The site on this DUF2795 domain-containing protein from Halosimplex poses a problem of mixed chemistry. Acidic side chains, which are costly to strip of water, lie among aromatic rings, a methionine, alanines and glycines, so an antibody must accommodate charged and nonpolar surface side by side.

The target sequence is: MELELAELGEYLEQFDYPTERDELAAACGGVELRLAEGERNLGDLLAGAHTDRFDSADDAYTAVQNDLPREAVGEPYQSEGEGD

The starting antibody Fv is: VH: QVQLKESGPGLVAPSQSLSITCTVSGFSLTSHNVNWVRQPPGKGLEWLGMILNSGSTYYNSALKSRLSISKDNSKSQVFLKMNSLHTDDTARYYCARRSSGKKVYWGQGTTLTVSS VL: DIQMTQSPASLSASVGETVTITCRASGNAYNLVAWYQQKQGKSPQLLVYYTSLLADGVPSRFSGSGSGTQYSLKINSLQPEDFGSYYCQHSFLFYSTFGGGTKLEIK

Co-folded model of the target and the binder:
Amino acid sequence: MELELAELGEYLEQFDYPTERDELAAACGGVELRLAEGERNLGDLLAGAHTDRFDSADDAYTAVQNDLPREAVGEPYQSEGEGD
Amino acid sequence: QVQLKESGPGLVAPSQSLSITCTVSGFSLTSHNVNWVRQPPGKGLEWLGMILNSGSTYYNSALKSRLSISKDNSKSQVFLKMNSLHTDDTARYYCARRSSGKKVYWGQGTTLTVSS
Amino acid sequence: DIQMTQSPASLSASVGETVTITCRASGNAYNLVAWYQQKQGKSPQLLVYYTSLLADGVPSRFSGSGSGTQYSLKINSLQPEDFGSYYCQHSFLFYSTFGGGTKLEIK
């Protein structure tokens, strides 16, 4: 399945939280996130998170964004990814 | 501890409307979604719809024109309403909440009989 | 909407046998498939979620598998307490669909 980056937030809201990282990564293993430069597997992006669980869809969303190359998100950020 | 309990009219005439209340405890309706499922006697499970923590609702497409789900967060109550009842709507009605995929909390269900 | 076609509708087996119940989705279910057990007069109980993850307290003789449009629940070494009805469920973007169910009877 292909998912646009703009659709990621709503897509992640369908899951129950809190959830373990590896469980959500497994659930998303069939999802390719379409980016400005190609595609990234959503399950792989979630598996790469620095935490072992997500307490909300917003936590999962932030983890995915933190794993993306800056050029893949389509708009330059004025300051480099400050905040966790 | 998480609990859900359905209450409804038990017996309703055809063409009338149904209202079933799911009263929850042990969790907040602002933090969790609630699903409605029914099961006709001797038949399988049928998903009816869901209300999100945000209040957004989603319905089984076959029943959407007759269903309405709402909630009152302060009373810890979720409401299922169904119009234009048929005898085929005779079933046990459940509300349910999932927890992180590892467990689903179900009410005990309440029986609705639609009969003239 | 994705439809879930569950088979068989009923199944008889002896204690100690291995049984498999299948669900076919009308389109790709993306592994978002759960399995439930329901004993007579009781609410359903979750067995498996995300195709292959066991719910809390479920014995390891239960296993789920599948991908694409084909999903299965396997029960190894069937026990007397395993008889009842089984349902698959697909959930995607806030919508959900159950399979028609399988009644498992112990010979």
């Amino acid at each position: 399945m292909e998912l646009e980056l703009a659709e990621l937030g709503e897509y992640l809201e369908q899951f129950d939280y809190p959830t373990e990282r590896d469980e959500l990564a497994a659930a998303c293993g069939g999802v390719e996130l379409r980016l400005a430069e190609g595609e990234r597997n959503l399950g792989d992006l979630l598996a790469g998170a620095h935490t072992d669980r997500f307490d909300s869809a917003d936590d999962a969303y932030t983890a995915v964004q933190n794993d993306l190359p800056r050029e893949a998100v389509g708009e330059p950020y004025q300051s480099e990814g400050e905040g966790d | 501890q998480v609990q859900l309990k359905e209450s409804g009219p038990g017996l309703v005439a055809p063409s009338q409307s149904l209202s079933i209340t799911c009263t929850v405890s042990g969790f907040s309706l602002t933090s969790h979604n609630v699903n409605w499922v029914r099961q006709p006697p001797g038949k399988g499970l049928e998903w009816l719809g869901m209300i999100l923590n945000s209040g957004s609702t989603y319905y089984n497409s076959a029943l959407k024109s007759r269903l309405s789900i709402s909630k009152d967060n302060s009373k810890s109550q979720v409401f299922l309403k169904m119009n234009s009842l048929h005898t085929d709507d005779t079933a046990r009605y459940y509300c349910a909440r999932r927890s992180s995929g590892k467990k689903v909390y179900w009410g005990q269900g309440t029986t609705l009989t639609v009969s003239s | 909407d994705i439809q879930m076609t569950q088979s068989p509708a009923s199944l008889s087996a002896s204690v100690g046998e291995t049984v498999t119940i299948t669900c076919r989705a009308s389109g790709n279910a993306y592994n978002l498939v759960a399995w439930y057990q329901q004993k007579q007069g009781k609410s359903p109980q979750l067995l498996v979620y995300y195709t292959s993850l066991l719910a809390d307290g479920v014995p390891s003789r239960f296993s789920g598998s599948g991908s694409g449009t084909q999903y299965s629940l396997k029960i190894n070494s069937l026990q007397p307490e395993d008889f009842g009805s089984y349902y698959c469920q697909h959930s995607f973007l806030f919508y959900s669909t159950f399979g028609g169910g399988t009644k498992l009877e112990i010979k």

Numbering runs sequentially along each chain, and antibody residues are labelled heavy or light. All structures and effects described here are computed predictions, untested by experiment.

## Mutant 1: heavy 53 and light 30

Heavy asparagine 53 goes to proline, and light tyrosine 30 to valine. The asparagine, in CDR-H2, has no consistent target contact, while the tyrosine, in CDR-L1, rests on target Met1. The pair is predicted to be deleterious, and the starting design remains the current lead. No reliable binding geometry emerges, and the two mutations cannot be judged separately.

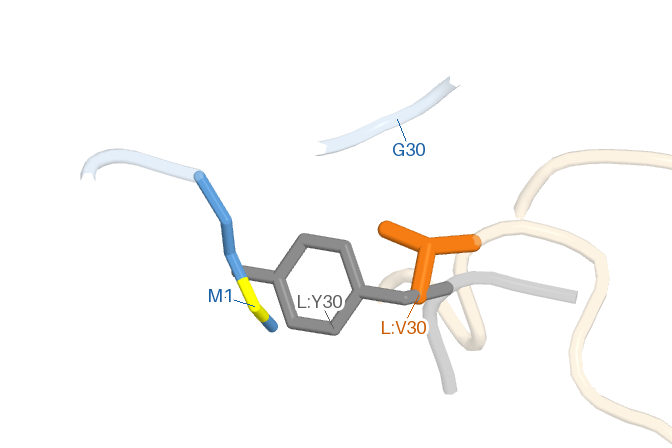
Light tyrosine 30 to valine near target Met1 and Gly30, with the old side chain gray, the new one orange and target residues blue. Each close-up shows one of several predicted models, with close polar atoms joined by dashes; the text counts only contacts that most of the models share.

## Mutant 2: light 30

Light tyrosine 30 to aspartate replaces the ring on target Met1 with a carboxylate. Predicted affinity falls steeply. The complex is too uncertain to interpret, but a negative charge plausibly suits neither the methionine nor this acidic target.

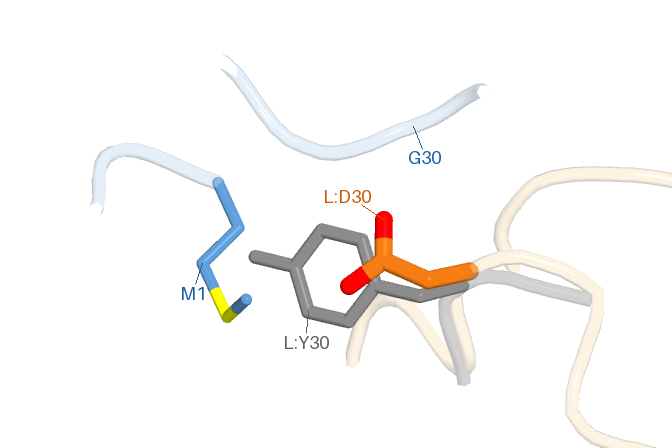
Light tyrosine 30 to aspartate, overlaid on the earlier pose beside target Met1 and Gly30.

## Mutant 3: light 50

Light tyrosine 50 to phenylalanine removes the hydroxyl from a CDR-L2 ring that lies against target Phe15, Glu23 and Ala27. This is predicted to be strongly deleterious. The antibody can no longer be placed reliably. The hydroxyl appears to matter, although the starting contacts show no hydrogen bond to the target that would explain why.

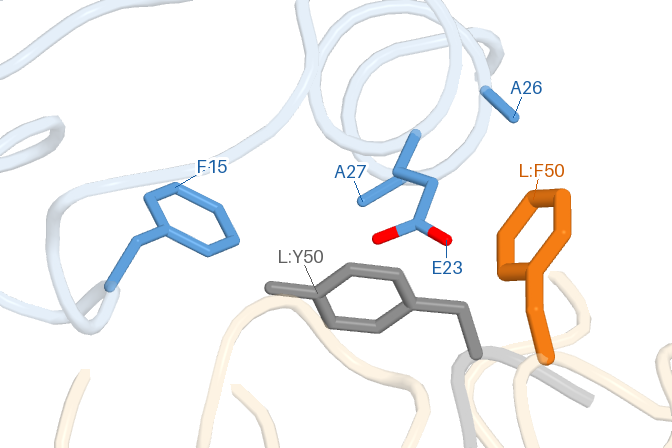
Light tyrosine 50 to phenylalanine, with target Phe15, Glu23, Ala26 and Ala27.

## Mutant 4: light 32

Light leucine 32 to glutamine alters a CDR-L1 side chain that sits on target Ala27. Predicted affinity falls sharply, and no dependable pose is found. A polar amide is probably a poor substitute for hydrocarbon against the alanine methyl group.

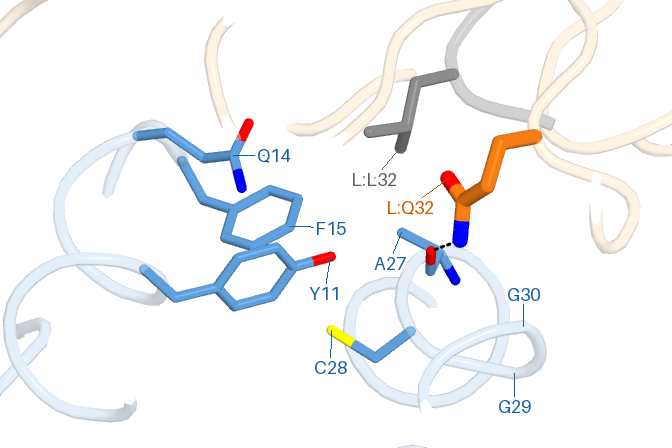
Light leucine 32 to glutamine, with target residues including Gln14, Phe15 and Ala27.

## Mutant 5: light 50

Light tyrosine 50 to tryptophan enlarges the ring facing target Phe15, Glu23 and Ala27. The prediction is strongly deleterious, with the binding mode unresolved. Aromatic character seems insufficient here; the indole may fit badly, and it also lacks the hydroxyl.

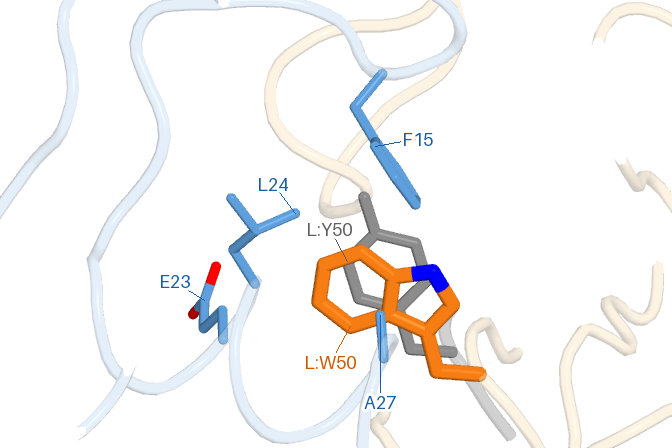
Light tyrosine 50 to tryptophan among target Phe15, Glu23, Leu24 and Ala27.

## Mutant 6: heavy 32 and light 49

Heavy histidine 32 goes to tyrosine, and light tyrosine 49 to phenylalanine. The histidine, in CDR-H1, only grazes target Tyr17, whereas light Tyr49, in the framework, lies against target Glu23 and hydrogen bonds to it. The pair is predicted to be beneficial and becomes the current lead.

Light Phe49 keeps the packing without the hydrogen bond, and heavy Tyr32 makes no persistent contact. That bond is apparently dispensable in this combination, but the contacts do not explain the gain, and neither mutation can claim it alone.

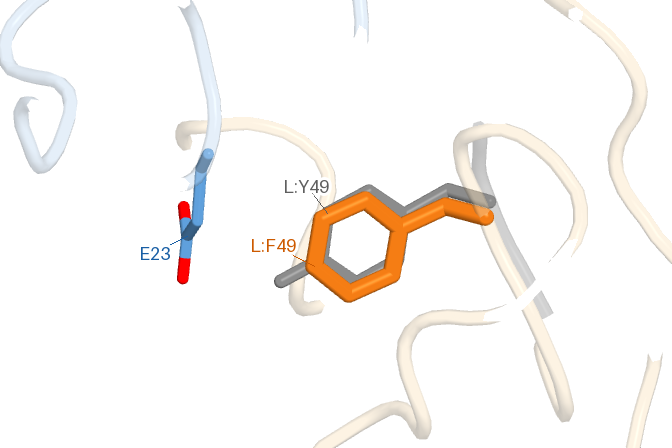
Light tyrosine 49 to phenylalanine beside target Glu23.

## Mutant 7: heavy 101

Heavy glycine 101 to lysine adds a positive charge at a CDR-H3 position with no regular target partner. Predicted affinity falls by a wide margin. The lysine finds no partner either, despite the target's many carboxylates. Perhaps the loop needs a backbone conformation that glycine adopts more easily.

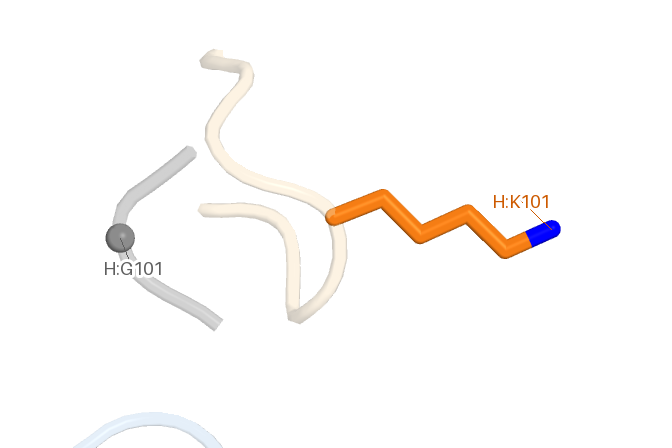
Heavy glycine 101 to lysine, with the old binder laid onto the new pose and no target residue close enough to draw.

## Mutant 8: light 92

Light phenylalanine 92 to leucine trims a CDR-L3 side chain touching target Met1 and Tyr11. Predicted affinity rises, and the mutation joins the current lead. Leucine touches the same residues, so the reason is not obvious; a smaller, branched hydrophobe may settle against them more comfortably.

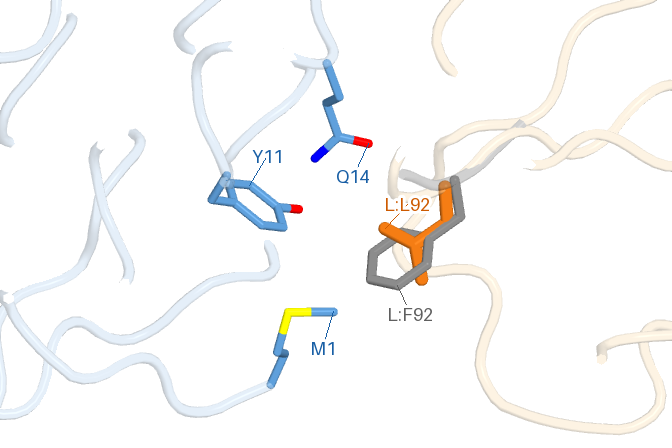
Light phenylalanine 92 to leucine, with target Met1, Tyr11 and Gln14.

## Mutant 9: light 50

Light tyrosine 50 to asparagine exchanges the ring on target Phe15, Glu23 and Ala27 for a short amide. It is predicted to be strongly deleterious. Asparagine still reaches target Ala27 and gains a hydrogen bond to the Glu23 backbone, but loses the packing against Phe15 and Glu23. The new bond presumably cannot repay the lost surface.

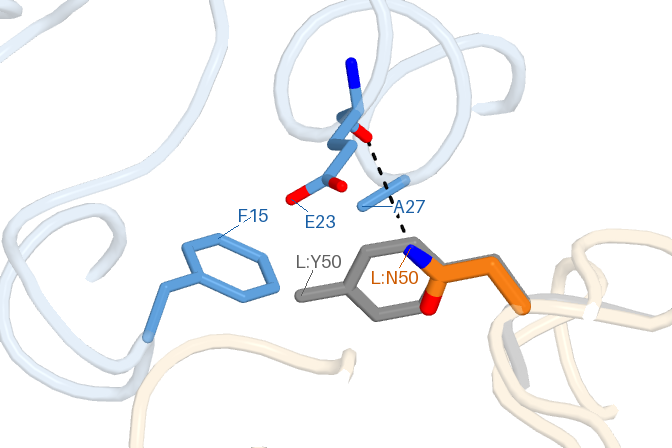
Light tyrosine 50 to asparagine against target Phe15, Glu23 and Ala27.

## Mutant 10: heavy 101

Heavy glycine 101 to lysine returns, now in the lead carrying light Leu92, where the glycine just brushes target Asp16. Predicted affinity falls. Lysine again forms no lasting contact, which suggests that positive charge here has nothing useful to pair with.

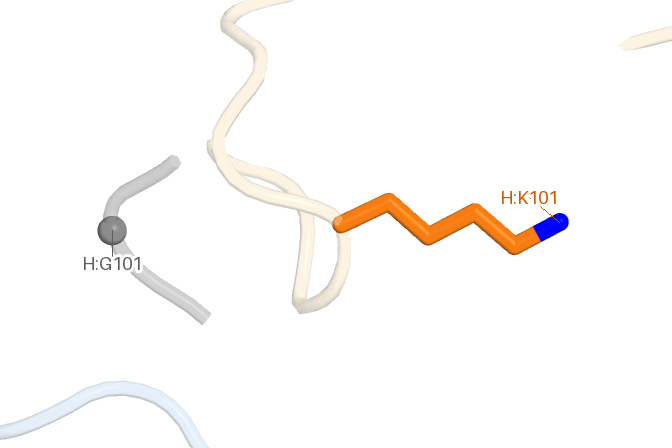
Heavy glycine 101 to lysine, with the previous binder superposed on the new pose and no target residue within drawing range.

## Mutant 11: light 30

Light tyrosine 30 to phenylalanine takes the hydroxyl off the ring beside target Met1. The change is predicted to be neutral and is not kept. Phenylalanine preserves the methionine contact, implying that the hydroxyl contributes little at this position.

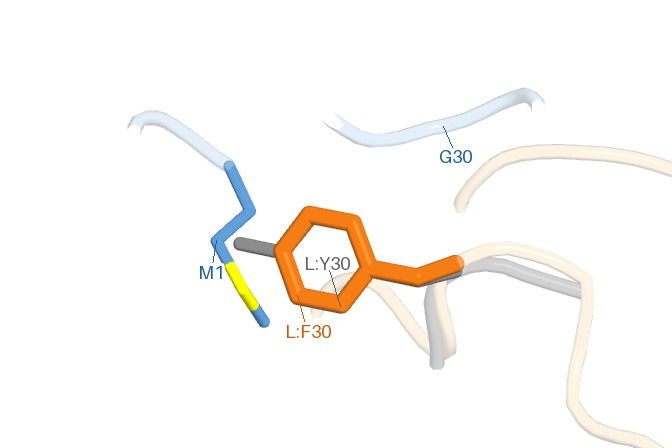
Light tyrosine 30 to phenylalanine near target Met1 and Gly30.

## Mutant 12: light 30

Light tyrosine 30 to valine, this time alone, puts a small branched group in place of the ring on target Met1. It is predicted to be beneficial and is carried forward.

Valine contacts both target Met1 and Gly30. Elsewhere, light Tyr50 picks up target Ala26, while light Leu92 lets go of target Met1, suggesting that the smaller residue lets the light chain reseat. The loss in mutant 1 may therefore have come from the proline, although the background also differs.

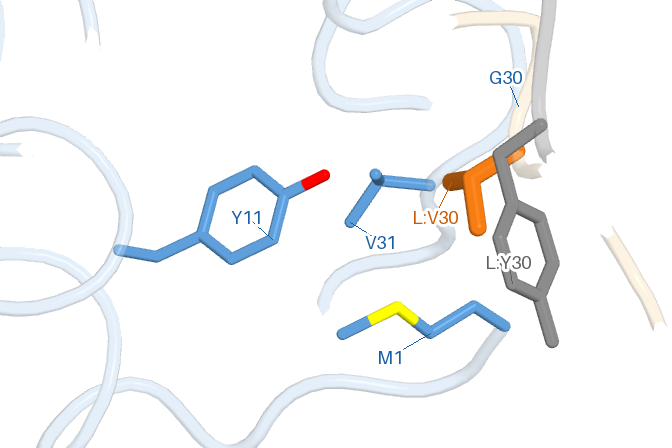
Light tyrosine 30 to valine, with target Met1, Tyr11, Gly30 and Val31.

## Mutant 13: light 30

Light valine 30 to aspartate introduces charge where valine meets target Met1 and Gly30. There is a large fall in predicted affinity, and no trustworthy pose remains. Aspartate is also small, so valine's advantage probably depends on being nonpolar as well as compact.

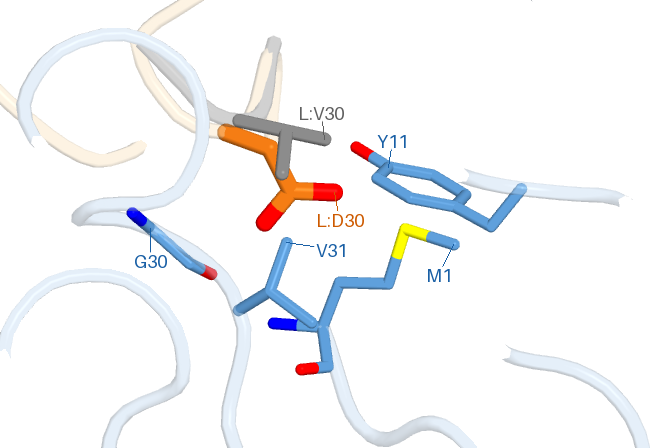
Light valine 30 to aspartate, overlaid on the earlier pose with target Met1, Tyr11, Gly30 and Val31.

## Mutant 14: light 28 and 50

Light asparagine 28 goes to phenylalanine, and light tyrosine 50 to phenylalanine. The asparagine, in CDR-L1, skims target Met1, while the tyrosine covers target Phe15, Glu23, Ala26 and Ala27. Together they are predicted to be strongly deleterious.

Light Phe28 has no stable contact, and light Phe50 and Leu53 both lose target Ala26. Mutant 3 makes the missing hydroxyl a reasonable suspect, but light Phe28 may contribute too.

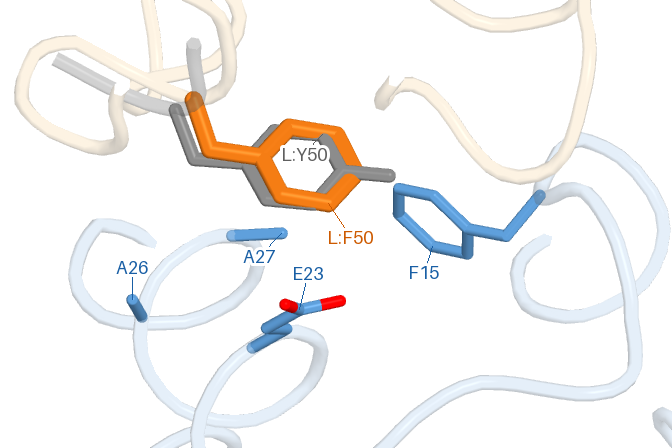
Light tyrosine 50 to phenylalanine beside target Phe15, Glu23, Ala26 and Ala27.

## Mutant 15: light 30 and 31

Light valine 30 goes back to tyrosine, and light asparagine 31 to threonine. The valine rests on target Met1 and Gly30, and the asparagine makes glancing contact with target Ala26, Gly29 and Gly30. Predicted affinity falls.

Light Tyr30 keeps only target Met1, and light Thr31 grazes target Ala26 and Ala27. Light Leu92 regains target Met1 as light Tyr50 loses target Ala26. This reverses the rearrangement in mutant 12 and may explain the loss, though the threonine's share is unknown.

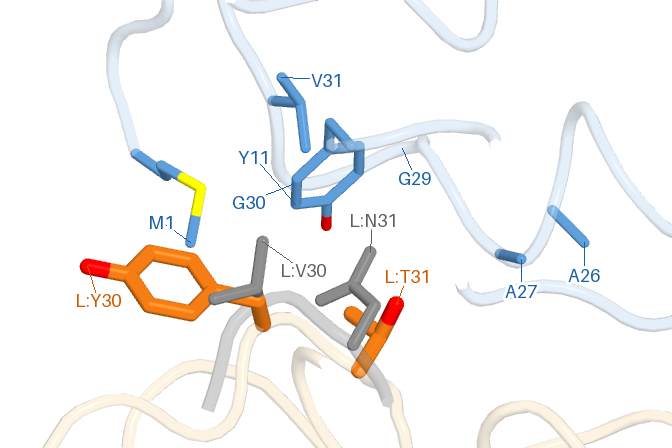
Light valine 30 to tyrosine and asparagine 31 to threonine, with target residues including Met1, Ala26, Ala27 and Gly30.

## Mutant 16: light 32

Light leucine 32 to arginine replaces a side chain that now lies against both target Phe15 and Ala27. The mutation is predicted to be strongly deleterious. Arginine retains those contacts and adds a hydrogen bond to target Gln14. As with glutamine, the likely cost is taking a polar group out of water beside a nonpolar patch.

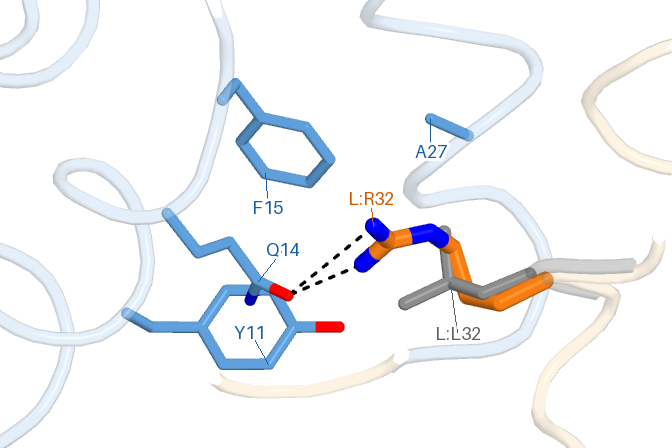
Light leucine 32 to arginine among target Tyr11, Gln14, Phe15 and Ala27.

## Mutant 17: heavy 100

Heavy serine 100 to threonine adds a methyl group to a CDR-H3 residue that hydrogen bonds to the backbone of target Pro18. The predicted effect is neutral, so serine stays. Threonine loses the bond but packs against target Asp16 and Pro18, apparently an even trade.

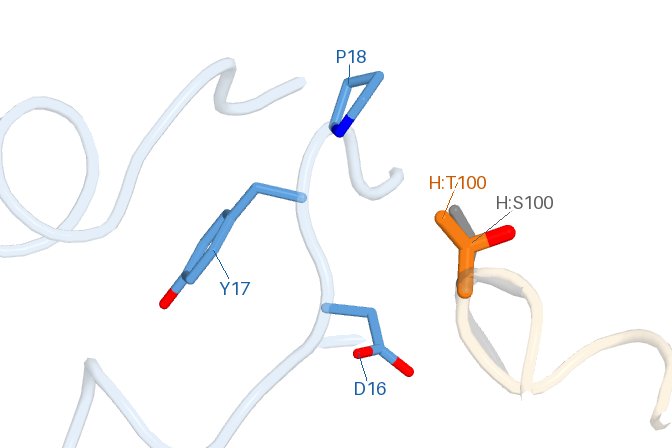
Heavy serine 100 to threonine, with target Asp16, Tyr17 and Pro18.

## What the predictions favor

The best design is mutant 12, which carries heavy histidine 32 to tyrosine, light tyrosine 30 to valine, light tyrosine 49 to phenylalanine and light phenylalanine 92 to leucine. Its predicted affinity is far above that of the start, and its interface is modelled with confidence.

Its sequence is: VH: QVQLKESGPGLVAPSQSLSITCTVSGFSLTSYNVNWVRQPPGKGLEWLGMILNSGSTYYNSALKSRLSISKDNSKSQVFLKMNSLHTDDTARYYCARRSSGKKVYWGQGTTLTVSS VL: DIQMTQSPASLSASVGETVTITCRASGNAVNLVAWYQQKQGKSPQLLVFYTSLLADGVPSRFSGSGSGTQYSLKINSLQPEDFGSYYCQHSLLFYSTFGGGTKLEIK

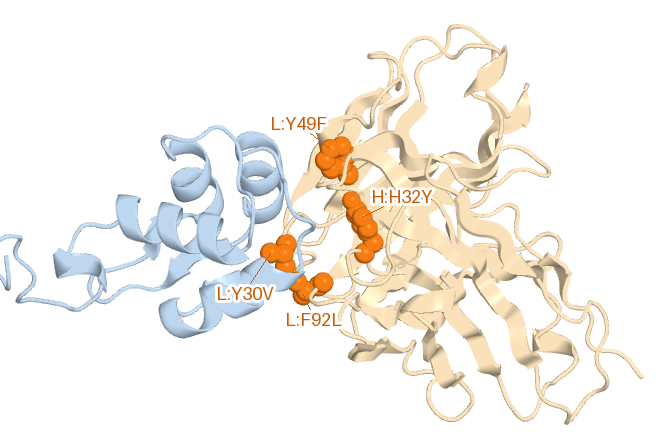
The whole final complex, with the target pale blue, the binder pale orange and side chains that differ from the start as orange spheres.

The predictions favor a binder whose heavy chain supplies the charge pairing and whose light chain supplies most of the packing. Heavy Arg98 and Lys102 form salt bridges with target Asp16 and Glu23, respectively. Light Leu93 and Phe94 lie against target Gln14, with Leu93 adding a backbone hydrogen bond, and light Leu53 covers target Glu23 and Ala26. None of these is varied, so their importance is inferred from contacts alone.

Among the tested positions, light 50 calls for tyrosine over target Phe15, Glu23, Ala26 and Ala27, and light 32 for the nonpolar leucine against target Phe15 and Ala27. Near target Met1 and Tyr11, compact aliphatic side chains are preferred to rings: valine at light 30 and leucine at light 92. Heavy 100 accepts serine or threonine, and light Phe49 is supported only together with heavy Tyr32.

The predictions disfavor aspartate at light 30, glutamine or arginine at light 32, phenylalanine, tryptophan or asparagine at light 50, and lysine in place of heavy Gly101. In these models, adding a hydrogen bond or a positive charge is not enough when the side chain is a poor match for its immediate surroundings.